Engineer: The target is NirD, the small subunit of a bacterial nitrite reductase: MSDFVAVADTKDIHPGEGLVVEVHGNEVALFNLNGTFYAIDNMCVHQGGPLGEGMLEGESVICPWHSWRYNVKTGVCSTNPSMKIKTYSVKIEDGQVKVAST

The starting binder is a nanobody: QVQLQESGGGLVQAGGSLRLSCAASGFIPSINAVGWYRQAPGKEREFVAAIFRGGDTAYADSVKGRFTISRDNAKNTVYLQMNSLKPEDTAVYYCAANVLLDSRLYKYWGQGTQVTVSS

Structure prediction before any mutation:
Amino acid sequence: MSDFVAVADTKDIHPGEGLVVEVHGNEVALFNLNGTFYAIDNMCVHQGGPLGEGMLEGESVICPWHSWRYNVKTGVCSTNPSMKIKTYSVKIEDGQVKVAST
Amino acid sequence: QVQLQESGGGLVQAGGSLRLSCAASGFIPSINAVGWYRQAPGKEREFVAAIFRGGDTAYADSVKGRFTISRDNAKNTVYLQMNSLKPEDTAVYYCAANVLLDSRLYKYWGQGTQVTVSS
């Protein structure tokens, strides 16, 4: 089931910035990567660190707790490539960022 | 607001060392992470190193083992110790801070400091 939820205004999140939002009861880390928005689960697989508070390195975010790295486009963990986190569909409508659970 | 002031850049011979400083002022308790990015002529800005509020550190592969990031909380200053410098480390180095306010992560930048490594 895919239900888009408006979570932010595009003009309020500048490139390199992030936001933790709630989408249908899930915490989601939203990033503005060079003008394009990407969304992944906020919970780092390692010990639950908040990925939405991490630092960007290229297309990846570095978890602030133990520096695990996740590609924000694919959810793949480069620190442990056997692990992947959920990514969320994102669309922009009328200046709003909308996120769906699938 | 958070303000960041870099210092410590300069000219150094290959194999040498420099220590960069990033002094922070303003909403210091809101700073979630401080890091260094660099931009060489004709290249995109790239991540170098970060230190997070909890003390964990991260490094780009290209500097791992040569650079060390550290923090002096009493001075609200983050340091980048750069050892075994190579000509390819030549760049403008920028301090950046992640500031967490109400679940939003804002990024602030310093003005940059030039590091030049001669062969």

How does it sit?

Analyst: With each chain numbered sequentially, binder Y37, F47 and F52 cover a hydrophobic patch around target M55 and I62. CDR2 hydrogen-bonds to target H66, S67 and R69, while CDR3 pairs backbone to backbone with target G18 and V20. All structures and outcomes here are computed, not measured.

Engineer: Suppose G35W is present. Does the nanobody become a poorer binder?

Analyst: Yes, a poorer one is predicted. Binder G35 in CDR1 only grazes target M55, and the variant has no reliable pose. There is probably too little room for an indole ring.

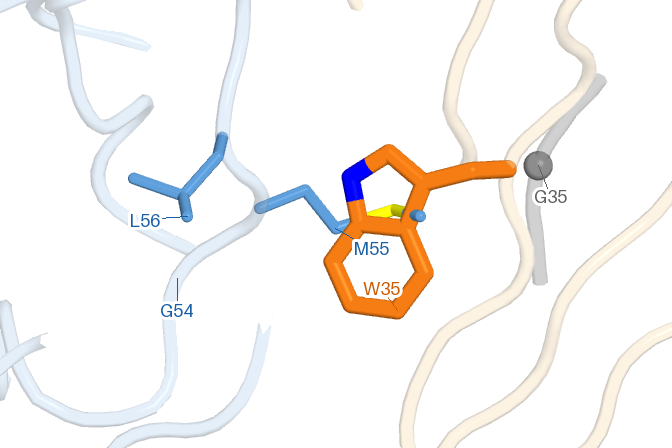
G35W overlaid on the parent pose near target G54, M55 and L56, with the old side chain gray, the new orange and target residues blue. These views use one predicted model apiece and draw its polar contacts as dashes; the text counts only contacts that most of the models share.

Engineer: Is binding gained or reduced with G35N?

Analyst: Reduced, in the prediction, again without a dependable pose. Even this smaller, polar side chain fares badly beside target M55, suggesting the site needs glycine's size or backbone freedom.

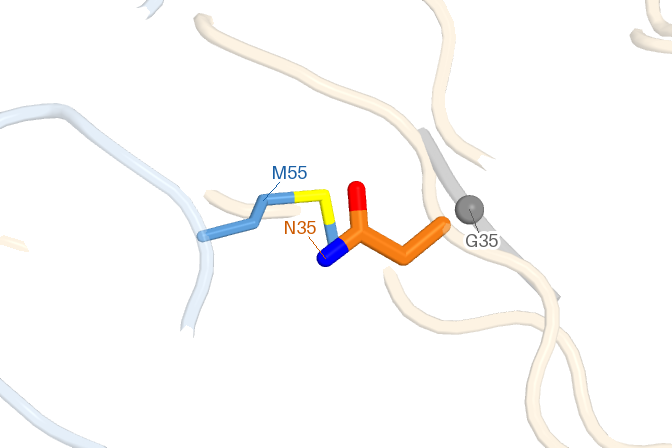
G35N overlaid on the parent pose beside target M55.

Engineer: Which direction does affinity move with F52T/D56L/L100Q/S103R?

Analyst: Downward, as modelled. In the parent sequence, F52 rests against target G54, M55, I62 and P64, while D56, L100 and S103 meet target W65, E53 and V20 respectively. Losing the ring may hurt, but the variant's placement is uncertain and no substitution is isolated.

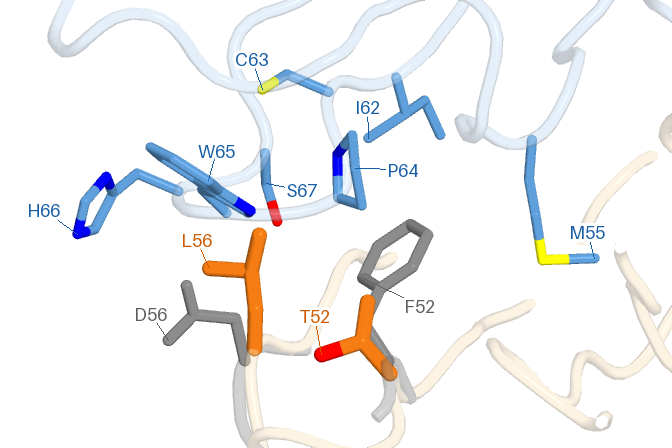
F52T/D56L overlaid on the parent pose near target M55, I62, P64 and W65.

Engineer: Characterise the binding outcome of F52N.

Analyst: Impaired binding is predicted, with no clear pose. A short amide probably cannot replace phenylalanine's broad cover of target M55, I62 and P64.

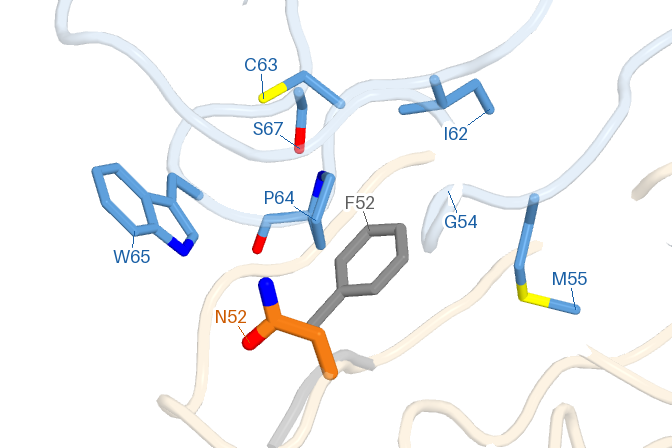
F52N overlaid on the parent pose near target M55, I62 and P64.

Engineer: Is the D56L/N98M/L105Y/Y106D variant a stronger binder?

Analyst: No, it's predicted to be weaker, and its placement is unresolved. Leucine and methionine cannot make the side-chain hydrogen bonds that D56 and N98 form with the backbone of target H66 and G54. Binder D106 might also repel target E17.

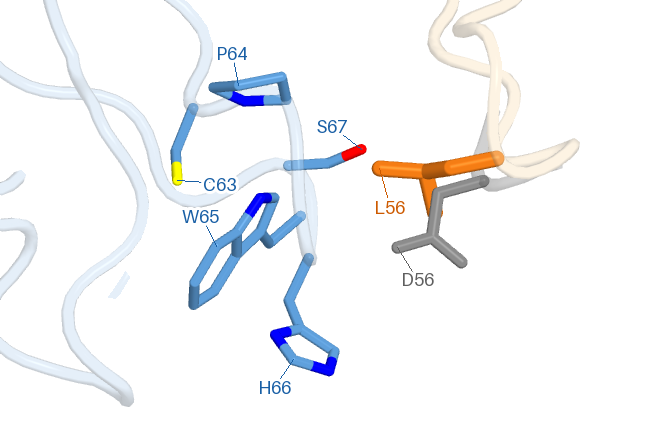
D56L near target W65, H66 and S67.

Engineer: Suppose A33R/A50Y/T57Y/S103E is present. Is this a poorer binder?

Analyst: Yes, a poorer one in the model. Both alanines sit against target M55, so arginine and tyrosine may crowd it. T57 and S103 bond to target S67 and V20 through their backbones. Without a trustworthy pose, the cause stays open.

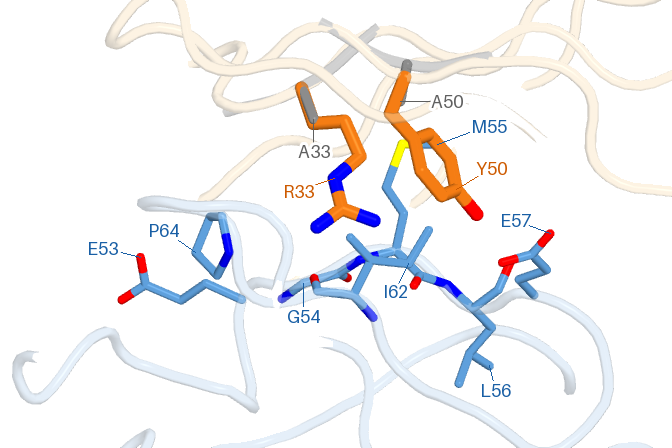
A33R/A50Y overlaid on the parent pose around target M55.

Engineer: Is binding gained or reduced with A58L?

Analyst: Predicted binding is reduced. The alanine's methyl lies against target I62, and the leucine variant cannot be placed reliably. Both are hydrophobic, so size is the likelier problem.

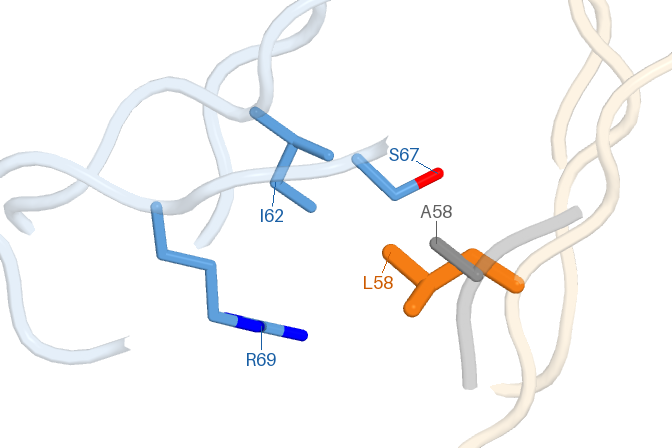
A58L near target I62, S67 and R69.

Engineer: Which direction does affinity move with L100F?

Analyst: Upward, by a large predicted margin. Leucine touches target E53; phenylalanine keeps that contact and reaches target V20, plausibly burying more hydrophobic surface. Elsewhere, binder D56 gains a hydrogen bond to target S67, and binder A33 eases off target M55. This becomes the parent sequence.

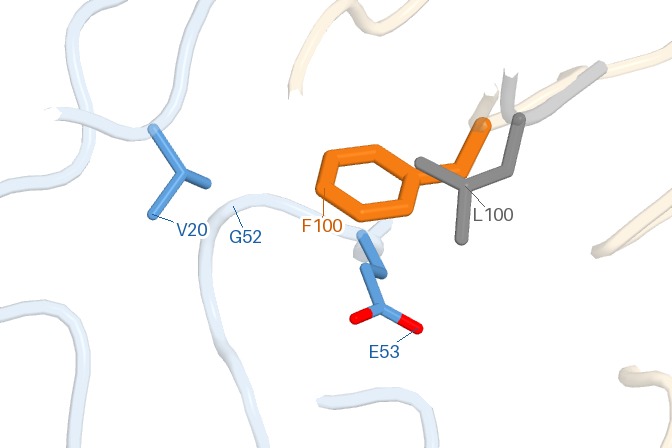
L100F near target V20, G52 and E53.

Engineer: Characterise the binding outcome of A58Q/S103L/R104H/L105K.

Analyst: Severely impaired binding is predicted, with no settled pose. In the parent sequence, R104 bonds to target D12's backbone and forms a salt bridge with target E17, which a shorter, mostly neutral histidine might lose. Position 58 also grows, and lysine alters a residue lying against target G18 and E53, so blame cannot be assigned.

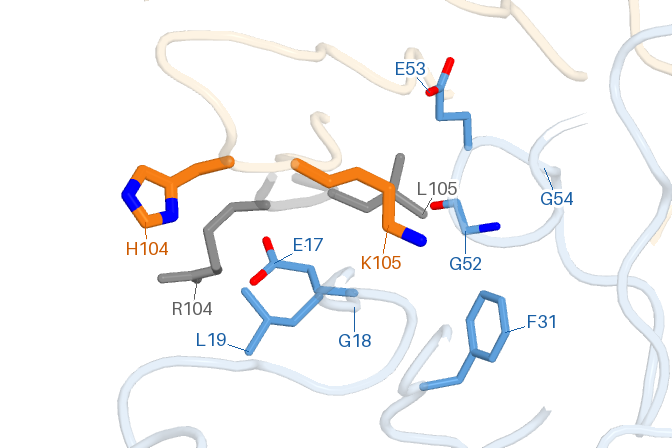
R104H/L105K overlaid on the parent pose near target E17, G18, L19 and E53.

Engineer: Is the variant with S103L alone a stronger binder?

Analyst: Yes, stronger, as computed. Leucine keeps the backbone hydrogen bond with target V20 and adds packing against that valine, a natural hydrophobic partner. The previous trial's loss therefore probably comes from its other substitutions or their combination. S103L is carried forward.

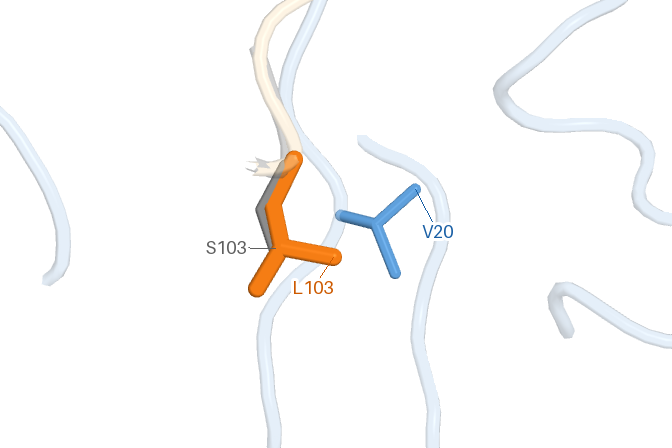
S103L beside target V20.

Engineer: Suppose T57S/L105N/Y106R/K107Q is present. Does it become a poorer binder?

Analyst: No, a better one is predicted. N105 retains leucine's contacts, and its amide adds hydrogen bonds to the backbone of target G52 and G54. R106 forms a salt bridge with target E17, which tyrosine only brushes. S57 and Q107 preserve their backbone bonds, though packing against target G16 is lost, and binder D56 gains a bond to target S67's backbone. The new polar contacts plausibly help, but none is isolated. All four substitutions join the parent sequence.

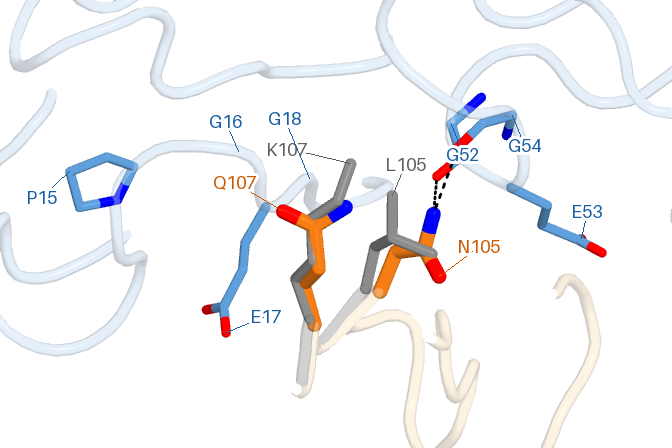
L105N/K107Q near target G16, E17, G18, G52 and G54.

Engineer: Is binding gained or reduced with F52W/S57I/A58R/R106F?

Analyst: Greatly reduced, in the model. F106 gives up the salt bridge to target E17, and W52 loses contact with target G54. R58 pairs with target E57 but sits near target R69, a like charge. Binder positions 56, 57 and 59 lose their hydrogen bonds to target S67 and R69, suggesting that added bulk displaces CDR2.

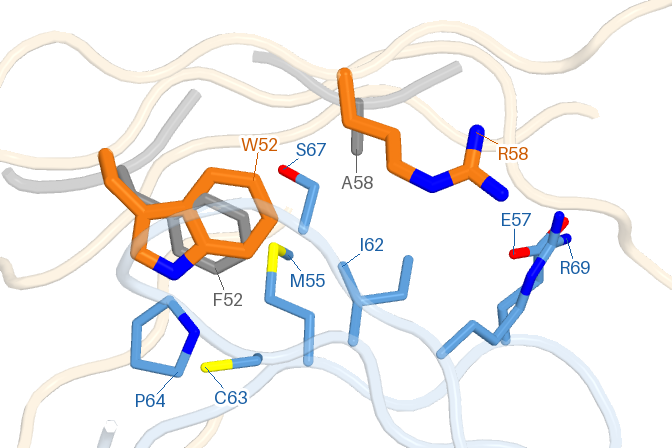
F52W/A58R near target M55, E57, I62 and R69.

Engineer: Which direction does affinity move with A33D/A58E/L103W/Q107A?

Analyst: Sharply downward, by prediction, and no credible pose emerges. Acids replace alanines beside target M55 and I62, where burying charge should be costly, and tryptophan may be too large at target V20. Alanine could in principle keep Q107's backbone bond to target E17. The individual effects remain unknown.

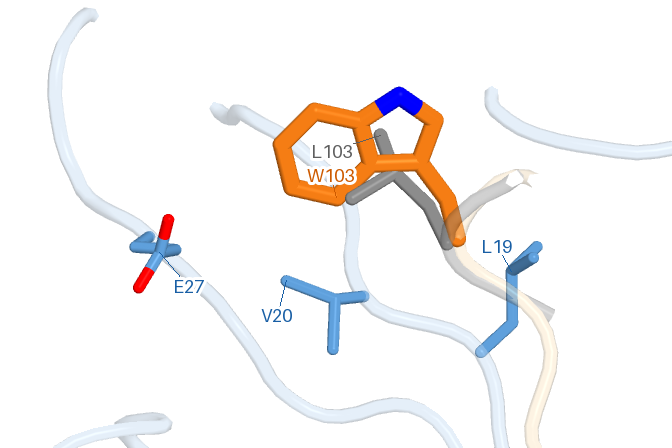
L103W near target L19, V20 and E27.

Engineer: Characterise the binding outcome of N32S.

Analyst: Essentially unchanged binding is expected. The shorter serine loses the hydrogen bond to target E53's backbone, and binder D56 loses its bond to target S67's backbone, so neither seems essential. The parent sequence keeps N32.

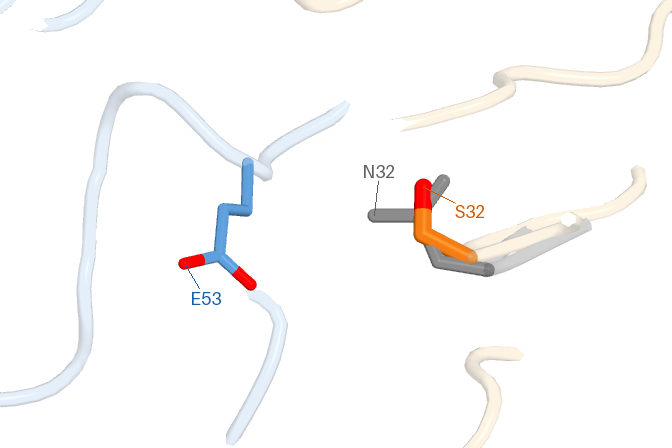
N32S beside target E53.

Engineer: Is the Y59T variant a stronger binder?

Analyst: No, it's predicted to bind about as well. Either residue bonds to target R69 through its own backbone, which probably explains the tolerance. Y59 stays.

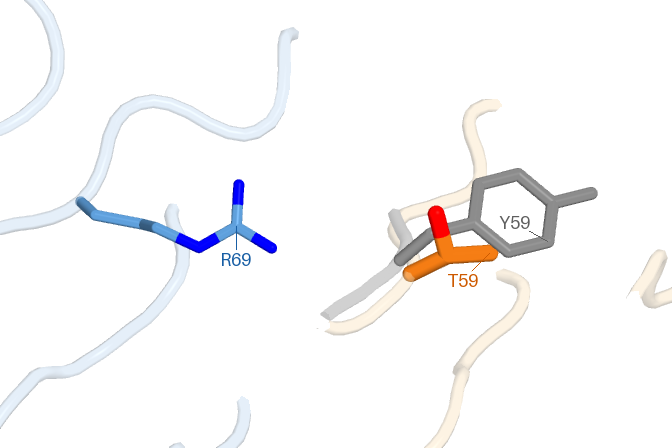
Y59T beside target R69.

Engineer: Suppose A96I is present. Is the result a poorer binder?

Analyst: No, about as good as before, as modelled. Both residues only skim target M55. Binder A50 gains packing against that methionine as binder N98 loses it, and binder N105 adds a bond to target E53's backbone. These shifts may offset each other, and A96I is not kept.

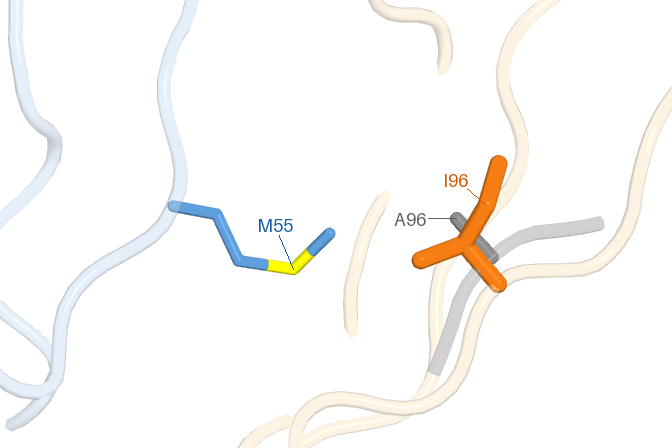
A96I beside target M55.

Engineer: Which design is best overall?

Analyst: The one carrying T57S/L100F/S103L/L105N/Y106R/K107Q, predicted to bind far better than the start, with a confidently modelled interface: QVQLQESGGGLVQAGGSLRLSCAASGFIPSINAVGWYRQAPGKEREFVAAIFRGGDSAYADSVKGRFTISRDNAKNTVYLQMNSLKPEDTAVYYCAANVFLDLRNRQYWGQGTQVTVSS

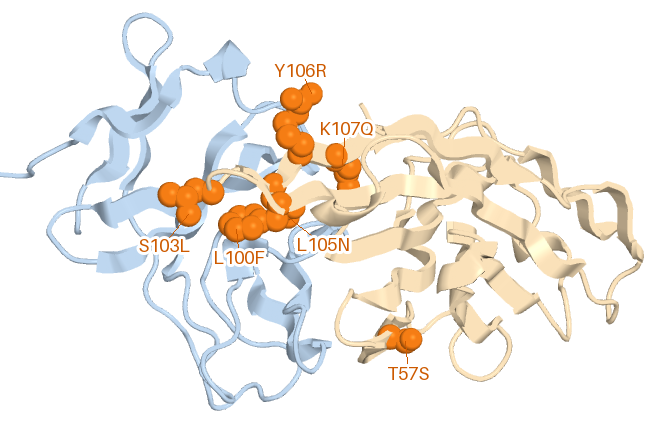
The final complex, with the target pale blue, the binder pale orange and the substituted side chains as orange spheres.

Engineer: What does this target want from a binder?

Analyst: The predictions favor aromatic cover over target M55 and I62, supplied by binder Y37, F47 and F52, with small neighbours at 35 and 58. In CDR3 they favor hydrophobic contact with target V20, where F100 and L103 each help as single substitutions. They also favor, as part of a group, an amide at 105 facing the backbone of target G52 and G54, and a positive charge at 106 beside target E17.

Binder D56, N98 and R104 supply hydrogen bonds that look worth keeping, though none is changed alone. Positions 32, 59 and 96 tolerate the replacements tried. The predictions argue against enlarging G35 or A58, against swapping F52 for a small polar residue and, less certainly, against putting charge beside the target's hydrophobic patch.